Interviewer: The target is an HMA2 domain-containing protein from Treponema sp., possibly just one domain of it, and the binder is an antibody Fv.

Target sequence: MNISSFFPGRIRIRDEVLKDAEISGALRAAIESHEAIKNIDHNLRTGSVLIEYYVSKLPVEKLLTFQKELMELQQLCEHYNGKDKSAILKKIGELKEKLAL

Starting binder: VH: EVQLQQPGPVLVKPGPSVKISCKASGFSFNRVAMHWVKQSHGKSLEWIGLVYTDDRKAYYNQQFKGKATLTVDTSSSTAYMDLNSLTSEDSAVYYCTREDLLTGGLDVWGTGTTVTVSS VL: QIVLTQSPALMAASPGEKVTITCSVSSSSIDIDMHWYQQKSETSPKPWIYGTSNLASGVPVRFSGSGSGTSYSLTISSMEAEDAATYYCQQGFILPVTFGGGTKLEIK

Predicted complex (target, then binder):
């Protein structure tokens, strides 16, 4: 998954795999309950997800610790052939667990 | 017809401040990211900062912190930029522009305001 | 901050020629969205290409955008006189938002 924008209080992610409702839904489910999350918008047509969050509850330094995991997820998305959806969903689950820490 | 209307050219003396308006029409102003951009004569574009209209929170380029103040008035659908302590280095064209939050592009540009700071 | 370096700074093309303008990114960790604007003398910039490859409304199909990592481009498949303008690339990946230095494209 590619981060297309990373501003204070706002992250935008764009990828072809986010046109898939199951993958998009898994990402939303992984993060929407976190107390720092203000709002999540998506557009399945473009494969875009906009995440708005409270900066005071998720400082930039902590967000930068996920850069490796996002790059790994991006690599999985680049190899996506319609058969490896489970690997992407598993990585999203791992991101969910890391966010809980 | 989506528009951002700015005032025409402004001639000012060094020292005081100037406040530039940016009136939005043709779209809802209640959840928008409004950016401001400086273009000095014959130069590239410099980002000044942005303001979110829903919570009025502003973020600035470090180079313009203390120089520019960005505000919004949602009841009049107007964004404002105040430039203080004017010097000849502030002479430029200033644009307001709207960001499309889902694409990240600056999809609507204001008409531009030329500020000339005379000696 | 992310520095965008446009190349060339100035070029000219005859009608019908293919034109390529490049935008190099100072940091190369991931793909980012590159946005492009056309500006003609004494006017506001116009949105031209957003999200690296999507044409803004009203932009002729002879324009295209592409790129990944550290190198992004705007291409005109066949130059027309009306395409003479200055083109700016822009990143909005991380604050501060930055623009390229511009490429002035002239008609021969």
């Amino acid at each position: 998954m590619n981060i297309s924008s990373f501003f204070p209080g706002r992250i935008r992610i764009r990828d072809e795999v986010l046109k898939d409702a199951e993958i998009s839904g898994a990402l939303r489910a992984a993060i929407e309950s976190h107390e720092a999350i203000k709002n999540i918008d998506h557009n399945l047509r473009t494969g875009s997800v906009l995440i708005e969050y409270y900066v005071s509850k998720l400082p930039v330094e902590k967000l930068l610790t996920f850069q490796k995991e996002l790059m790994e997820l991006q690599q999985l998305c680049e190899h996506y052939n319609g058969k490896d959806k489970s690997a992407i969903l598993k990585k999203i689950g791992e991101l969910k667990e890391k966010l809980a820490l | 017809e989506v528009q951002l209307q700015q005032p025409g050219p402004v001639l000012v003396k060094p020292g005081p401040s100037v406040k530039i308006s940016c009136k939005a029409s043709g779209f809802s102003f209640n959840r928008v990211a409004m950016h401001w951009v400086k273009q000095s004569h014959g130069k590239s574009l410099e980002w000044i900062g942005l303001v979110y209209t829903d919570d009025r929170k502003a973020y600035y380029n470090q180079q313009f912190k203390g120089k520019a103040t960005l505000t919004v008035d949602t009841s009049s659908s107007t964004a404002y930029m105040d430039l203080n302590s004017l010097t000849s280095e502030d002479s430029a064209v200033y644009y307001c522009t709207r960001e499309d939050l889902l694409t990240g592009g600056l999809d609507v540009w204001g008409t531009g305001t030329t500020v000339t700071v005379s000696s | 901050q992310i520095v965008l370096t446009q190349s060339p700074a100035l070029m000219a093309a005859s009608p019908g020629e293919k034109v390529t303008i490049t935008c190099s990114v100072s940091s190369s960790s991931i793909d980012i969205d590159m946005h492009w604007y056309q500006q003609k003398s004494e006017t506001s910039p116009k949105p031209w290409i957003y999200g690296t490859s999507n044409l803004a409304s009203g932009v002729p199909v002879r324009f295209s955008g592409s790129g990944s990592g550290t190198s992004y481009s705007l291409t005109i498949s066949s130059m027309e006189a009306e395409d003479a303008a200055t083109y700016y690339c822009q990143q909005g990946f991380i604050l501060p938002v930055t623009f390229g230095g511009g490429t002035k494209l002239e008609i021969k």

Where is the site?

Designer: Mostly on the target's strands, which carry aromatic, charged and small polar side chains. Numbering runs sequentially along each chain, with no antibody scheme. Every structure and binding effect here, however plausible, is computed rather than measured. The starting binder has no reliable pose, and each variant is compared with the template, meaning the best design so far.

Interviewer: Heavy-chain Asp100 sits in CDR-H3, with no established contacts. How does Asp100Tyr change affinity?

Designer: It probably lowers it. The pose is still uncertain, so contacts offer no explanation.

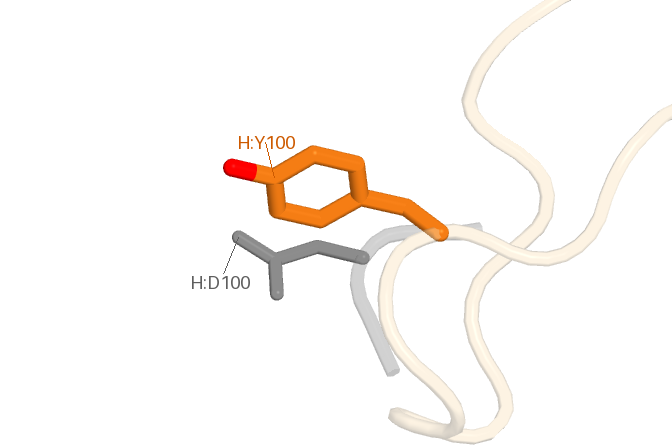
Heavy-chain Asp100Tyr, with the old side chain gray and the new one orange; target residues, blue in these close-ups, are too distant to appear. The close-ups each come from a single predicted structure, whose polar contacts are dashed; the text follows the consensus of the predictions, so the two can differ.

Interviewer: Heavy-chain Tyr59, in CDR-H2, also has no known partner. Is Tyr59Leu tighter, looser or the same?

Designer: About the same, by prediction. The leucine only grazes target Pro8, and the template stays.

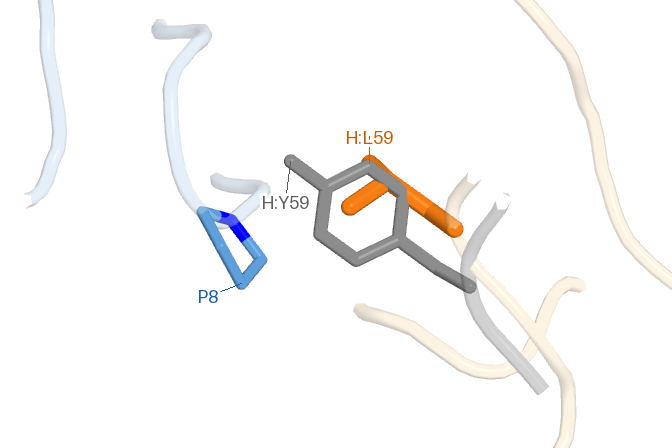
Heavy-chain Tyr59Leu beside target Pro8.

Interviewer: Does heavy-chain Arg31Leu in CDR-H1, with light-chain Phe93Tyr in CDR-L3, improve affinity? Neither original residue has a reliable contact.

Designer: No, predicted affinity drops. With no settled pose, I can't say which mutation is responsible.

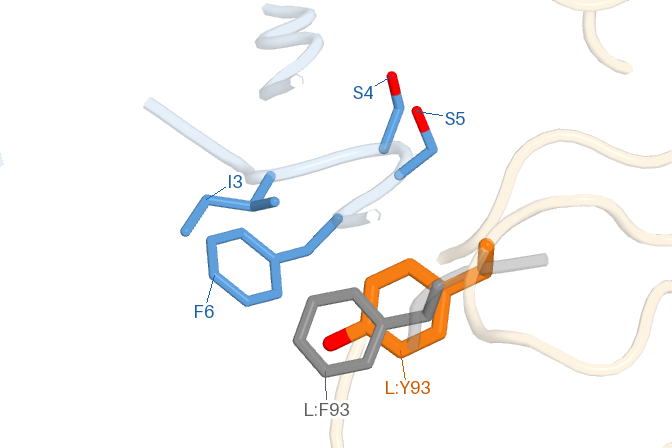
Light-chain Phe93Tyr near target Ile3, Ser4, Ser5 and Phe6.

Interviewer: Which way does binding move with heavy-chain Glu99Met/Leu101Val, at two CDR-H3 positions without defined contacts?

Designer: Downward, in the model. The loop loses a charge and some leucine bulk, but the pose remains too uncertain to supply a reason.

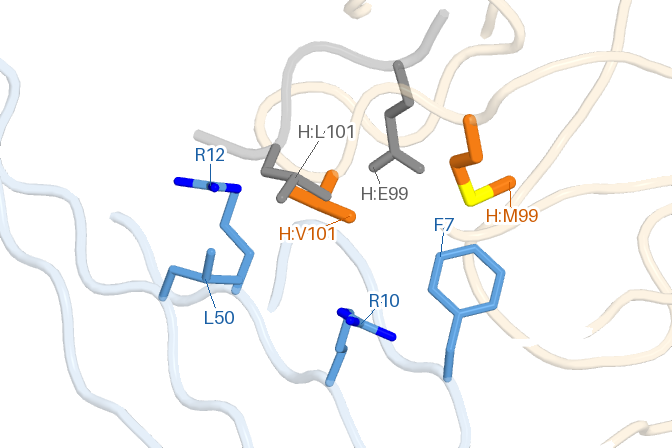
Heavy-chain Glu99Met/Leu101Val with target Phe7, Arg10, Arg12 and Leu50.

Interviewer: Heavy-chain Thr103, in the same loop, has no assigned partner either. How does Thr103Asp affect the favourability of binding?

Designer: Predicted favourability goes up greatly, and this becomes the template. A confident pose appears, with Asp103 hydrogen-bonding to target Asn43, Thr46 and Ser48, plus a backbone hydrogen bond with Arg14. A carboxylate can accept several hydrogen bonds at once, so it probably anchors the loop in this polar patch.

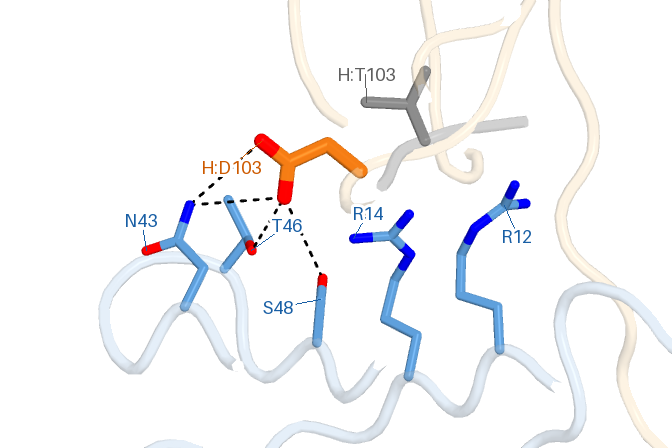
Heavy-chain Thr103Asp among target Arg12, Arg14, Asn43, Thr46 and Ser48.

Interviewer: In that pose, light-chain Ser29 in CDR-L1 brushes target Met71. What does Ser29Asp do to affinity?

Designer: It is predicted to leave it about where it was. The aspartate finds no lasting partner, which suggests a peripheral position.

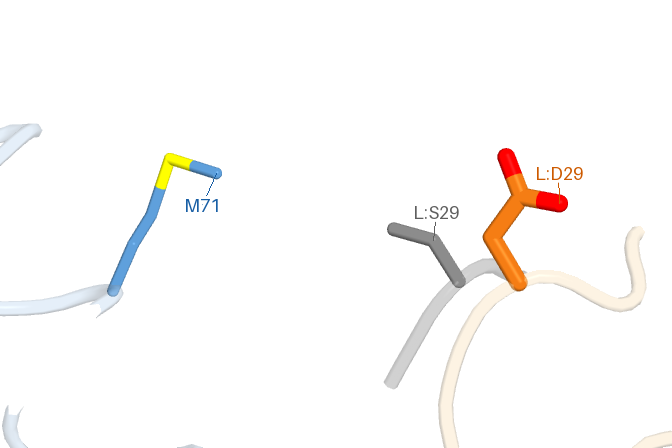
Light-chain Ser29Asp near target Met71.

Interviewer: Next door, light-chain Ile30 rests against Gln74 on a target helix. How does Ile30Leu change affinity?

Designer: It probably leaves it unchanged. Leucine doesn't keep that contact, so the packing seems to contribute little.

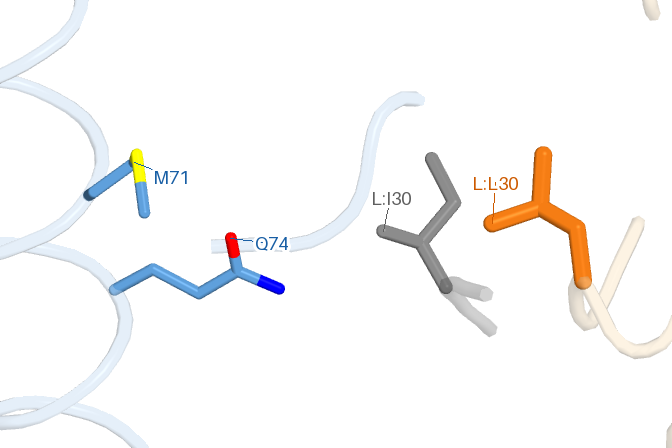
Light-chain Ile30Leu with target Met71 and Gln74.

Interviewer: Heavy-chain Arg31 now forms a salt bridge with target Glu52, and light-chain Leu95 in CDR-L3 lies against target Phe7. What is the verdict on heavy-chain Arg31Leu with light-chain Leu95Phe?

Designer: Much looser, the prediction says, and the pose becomes unreliable. Leucine cannot make the salt bridge, and a larger ring may crowd Phe7. Either could be the cause.

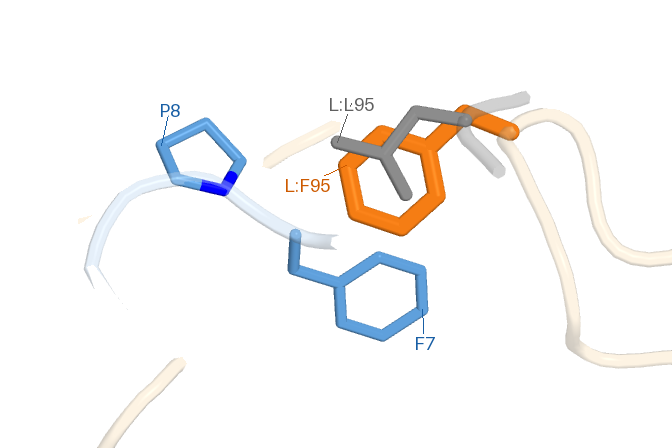
Light-chain Leu95Phe beside target Phe7 and Pro8.

Interviewer: Light-chain Ile30 touches target Gln74, while light-chain Asp31 sits near the like charge of target Glu78. Does Ile30Glu/Asp31Phe improve affinity?

Designer: No, computed affinity is steady, so the template stands. Phe31 packs against target Asn2 and Gln74, and heavy-chain Leu101 gains contact with target Arg10. But Glu30 now sits near Glu78, so the repulsion may simply have moved.

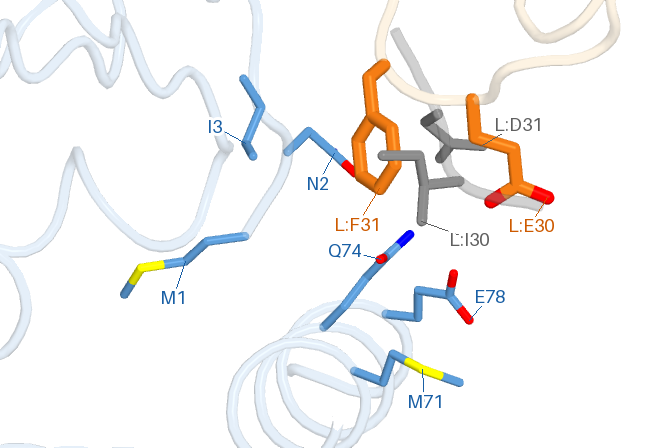
Light-chain Ile30Glu/Asp31Phe with target Asn2, Gln74 and Glu78.

Interviewer: Heavy-chain Tyr59 leans on target Pro8, and heavy-chain Asp103 holds its hydrogen-bond network. Which direction does binding take with Tyr59Val/Asp103Ser?

Designer: Sharply downward, as modelled, with no dependable pose. Serine, like the original threonine, offers a hydroxyl in place of a carboxylate. I suspect that loss, though the smaller valine may also contribute.

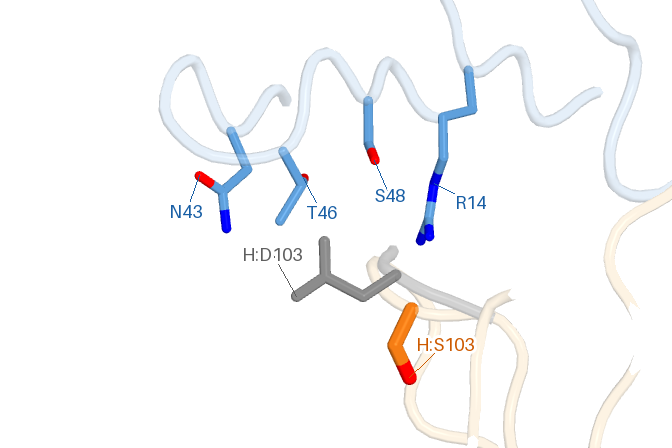
Heavy-chain Asp103Ser with target Arg14, Asn43, Thr46 and Ser48.

Interviewer: Light-chain Asp31 is still near target Glu78, and light-chain Ile32 has no consistent contact. How is favourability affected by Asp31Pro/Ile32Tyr?

Designer: It goes up in the prediction, and both mutations join the template. Pro31 makes no stable contact, while Tyr32 packs against target Asn2 and Ser4. Charge relief, a stiffer loop and the new packing could each help, apparently outweighing a lost backbone hydrogen bond between heavy-chain Asp100 and target Arg12.

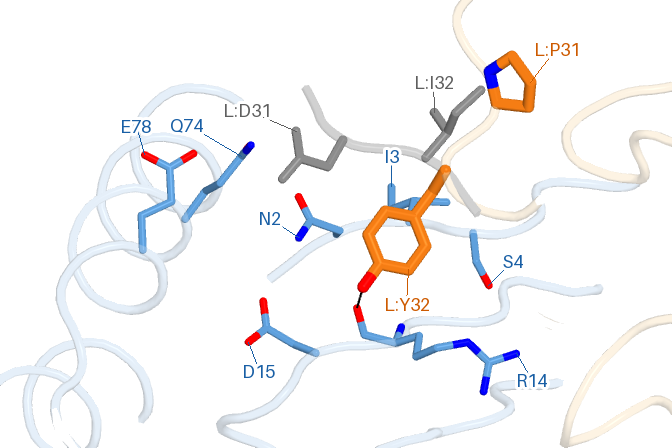
Light-chain Asp31Pro/Ile32Tyr with target Asn2, Ser4, Gln74 and Glu78.

Interviewer: Heavy-chain Arg31 now bridges to target Asp41 and Glu52. Heavy-chain Leu102, in CDR-H3, nestles against target Asp41, His42, Asn43, Ser48, Val49 and Leu50. What does Arg31Asn/Leu102Tyr do to affinity?

Designer: It greatly reduces predicted affinity. Asn31 hardly reaches Glu52. Tyr102 hydrogen-bonds to Asp41 and makes backbone hydrogen bonds with target Arg12 and Ser48, but packs only against Asp41 and Asn43. Heavy-chain Asp103 gains packing on target Thr46 and loses its bond to Asn43. The new polar contacts seem a poor exchange for salt bridges and a snug fit.

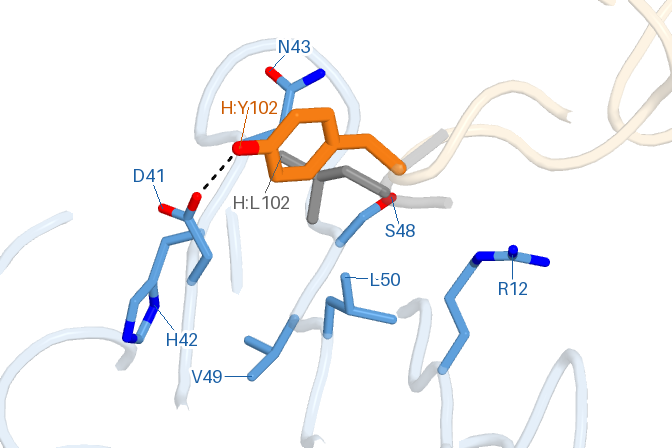
Heavy-chain Leu102Tyr with target Arg12, Asp41, Asn43, Ser48 and Leu50.

Interviewer: Light-chain Val97, in CDR-L3, just skims target Phe7. How does Val97Phe change affinity?

Designer: It probably lowers it. The new ring does pack against Phe7, but heavy-chain Leu50 loses its own contact there. In this setting the two may compete for space.

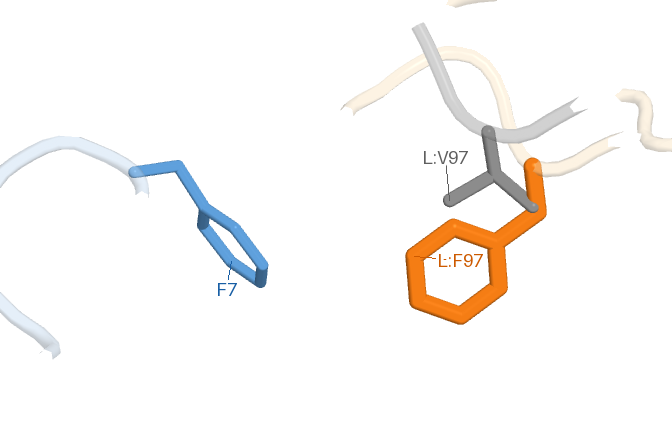
Light-chain Val97Phe beside target Phe7.

Interviewer: Take that heavy-chain Leu50, in CDR-H2, which the template has against target Phe7. Is Leu50Gln tighter, looser or the same?

Designer: Predicted to be about the same, so it isn't kept. Glutamine hydrogen-bonds to target Arg10. Elsewhere, heavy-chain Tyr52 bonds to target Glu52, and heavy-chain Asp103 packs on target Thr46. These gains may offset the lost hydrophobic contact.

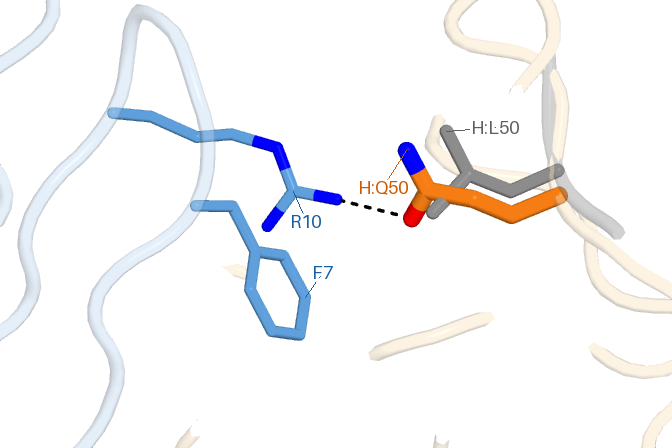
Heavy-chain Leu50Gln with target Phe7 and Arg10.

Interviewer: Heavy-chain Leu102 still fills its patch, and light-chain Gly51 in CDR-L2 is just within reach of target Arg14. Does heavy-chain Leu102Arg with light-chain Gly51Asn improve affinity?

Designer: No, modelled affinity drops steeply. Arg102 gains a salt bridge with target Asp41 and a backbone hydrogen bond with target Arg12, but gives up most of leucine's packing. Asn51 presses against Arg14. Meanwhile heavy-chain Arg31 loses its bridge to Asp41, and heavy-chain Asp103 its backbone bond with Arg14. Each newcomer may be displacing an existing partner.

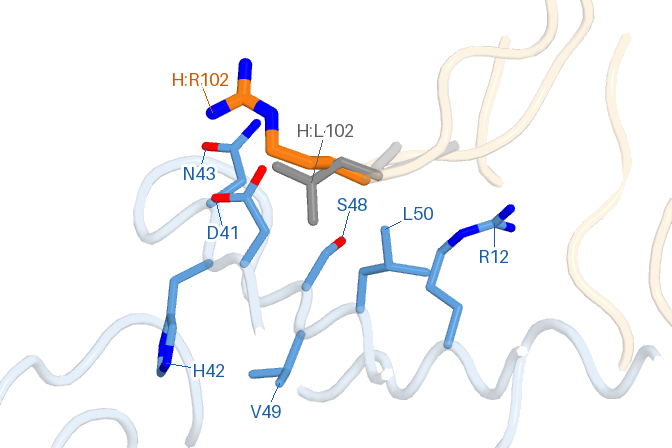
Heavy-chain Leu102Arg with target Arg12, Asp41, Asn43 and Leu50.

Interviewer: Which way does binding move with heavy-chain Leu102Thr/Asp103Ser? That covers the same leucine and the aspartate bonded to target Arg14, Asn43 and Thr46.

Designer: Far downward, by prediction. Thr102 packs only against Asn43, with a backbone hydrogen bond to target Arg12, which Ser103 scarcely touches. Heavy-chain Asp55 gains a salt bridge with target Lys38, and heavy-chain Leu101 meets target Leu50, but these evidently fall short. The shorter side chains probably sacrifice both fit and hydrogen bonding.

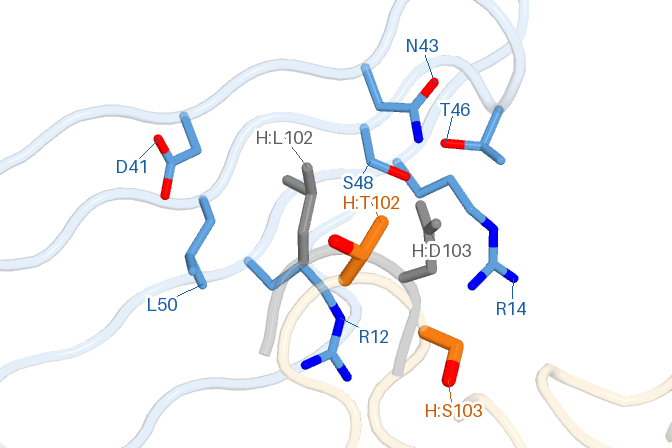
Heavy-chain Leu102Thr/Asp103Ser with target Arg12, Arg14, Asn43, Thr46 and Ser48.

Interviewer: In CDR-L3, light-chain Ile94 lightly touches target Phe6 and Phe7, and light-chain Val97 skims Phe7. How does Ile94Pro/Val97Phe affect favourability?

Designer: It is computed to go up, and both are kept. Pro94 has no steady contact and Phe97 only brushes Phe7, so the benefit looks indirect. Heavy-chain Tyr52 and Tyr59 now pack against Phe7, and heavy-chain Asp55 forms a salt bridge with target Arg10. Light-chain Gly92 and Phe93 lose backbone hydrogen bonds with target Ser5 and Phe6, and heavy-chain Arg31 loses its bridge to target Asp41. Since Val97Phe alone fared worse, proline may reshape the loop to accommodate the ring, though it isn't tested alone.

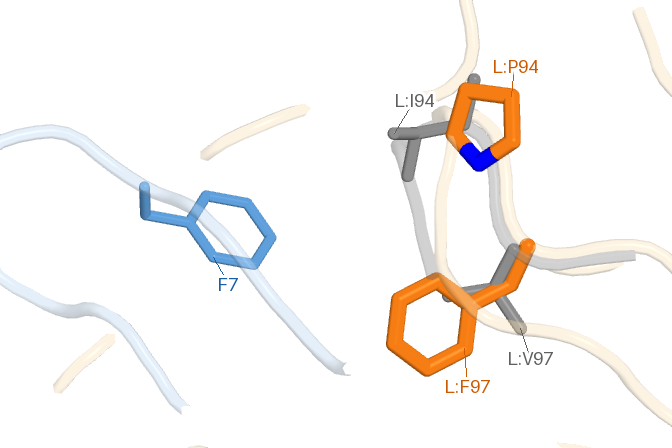
Light-chain Ile94Pro/Val97Phe near target Phe7, with the old binder laid onto the new pose.

Interviewer: Which design comes out best overall?

Designer: That last one, carrying heavy-chain Thr103Asp and light-chain Asp31Pro/Ile32Tyr/Ile94Pro/Val97Phe. It has a confident modelled interface and is predicted to bind far better than the start.

Final binder: VH: EVQLQQPGPVLVKPGPSVKISCKASGFSFNRVAMHWVKQSHGKSLEWIGLVYTDDRKAYYNQQFKGKATLTVDTSSSTAYMDLNSLTSEDSAVYYCTREDLLDGGLDVWGTGTTVTVSS VL: QIVLTQSPALMAASPGEKVTITCSVSSSSIPYDMHWYQQKSETSPKPWIYGTSNLASGVPVRFSGSGSGTSYSLTISSMEAEDAATYYCQQGFPLPFTFGGGTKLEIK

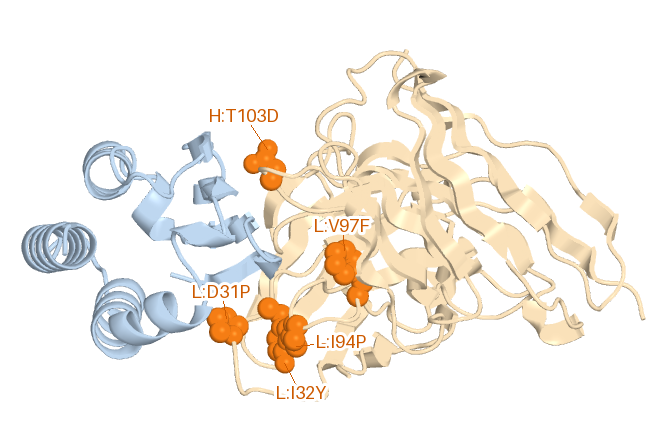
The whole final complex, with the target pale blue, the binder pale orange and side chains that differ from the start as orange spheres.

Interviewer: So what does this target want from a binder?

Designer: Above all, the predictions favor aspartate at heavy-chain 103, hydrogen-bonding to target Asn43 and Thr46. Beside it, they favor leucine at heavy-chain 102, lying across the strands that carry target Asp41 and Leu50.

They also favor complementary charges. Heavy-chain Arg31 pairs with target Glu52, heavy-chain Asp54 and Asp55 with target Arg10, heavy-chain Glu99 with target Arg12, and light-chain Asp33 with target Arg14. Target Phe7 sits among hydrophobic and aromatic side chains: heavy-chain Leu50, Tyr52 and Tyr59, and light-chain Leu95. Light-chain Phe93 covers target Ile3 and Phe6. The two light-chain prolines are favored as tested, each with its accompanying aromatic mutation, while light-chain 29 and 30 seem tolerant.

The predictions argue against serine or threonine at heavy-chain 103, and against extra bulk near target Phe7 without an accompanying loop change. They also discourage replacing heavy-chain Leu102 or Arg31, though those mutations only ever come paired with another.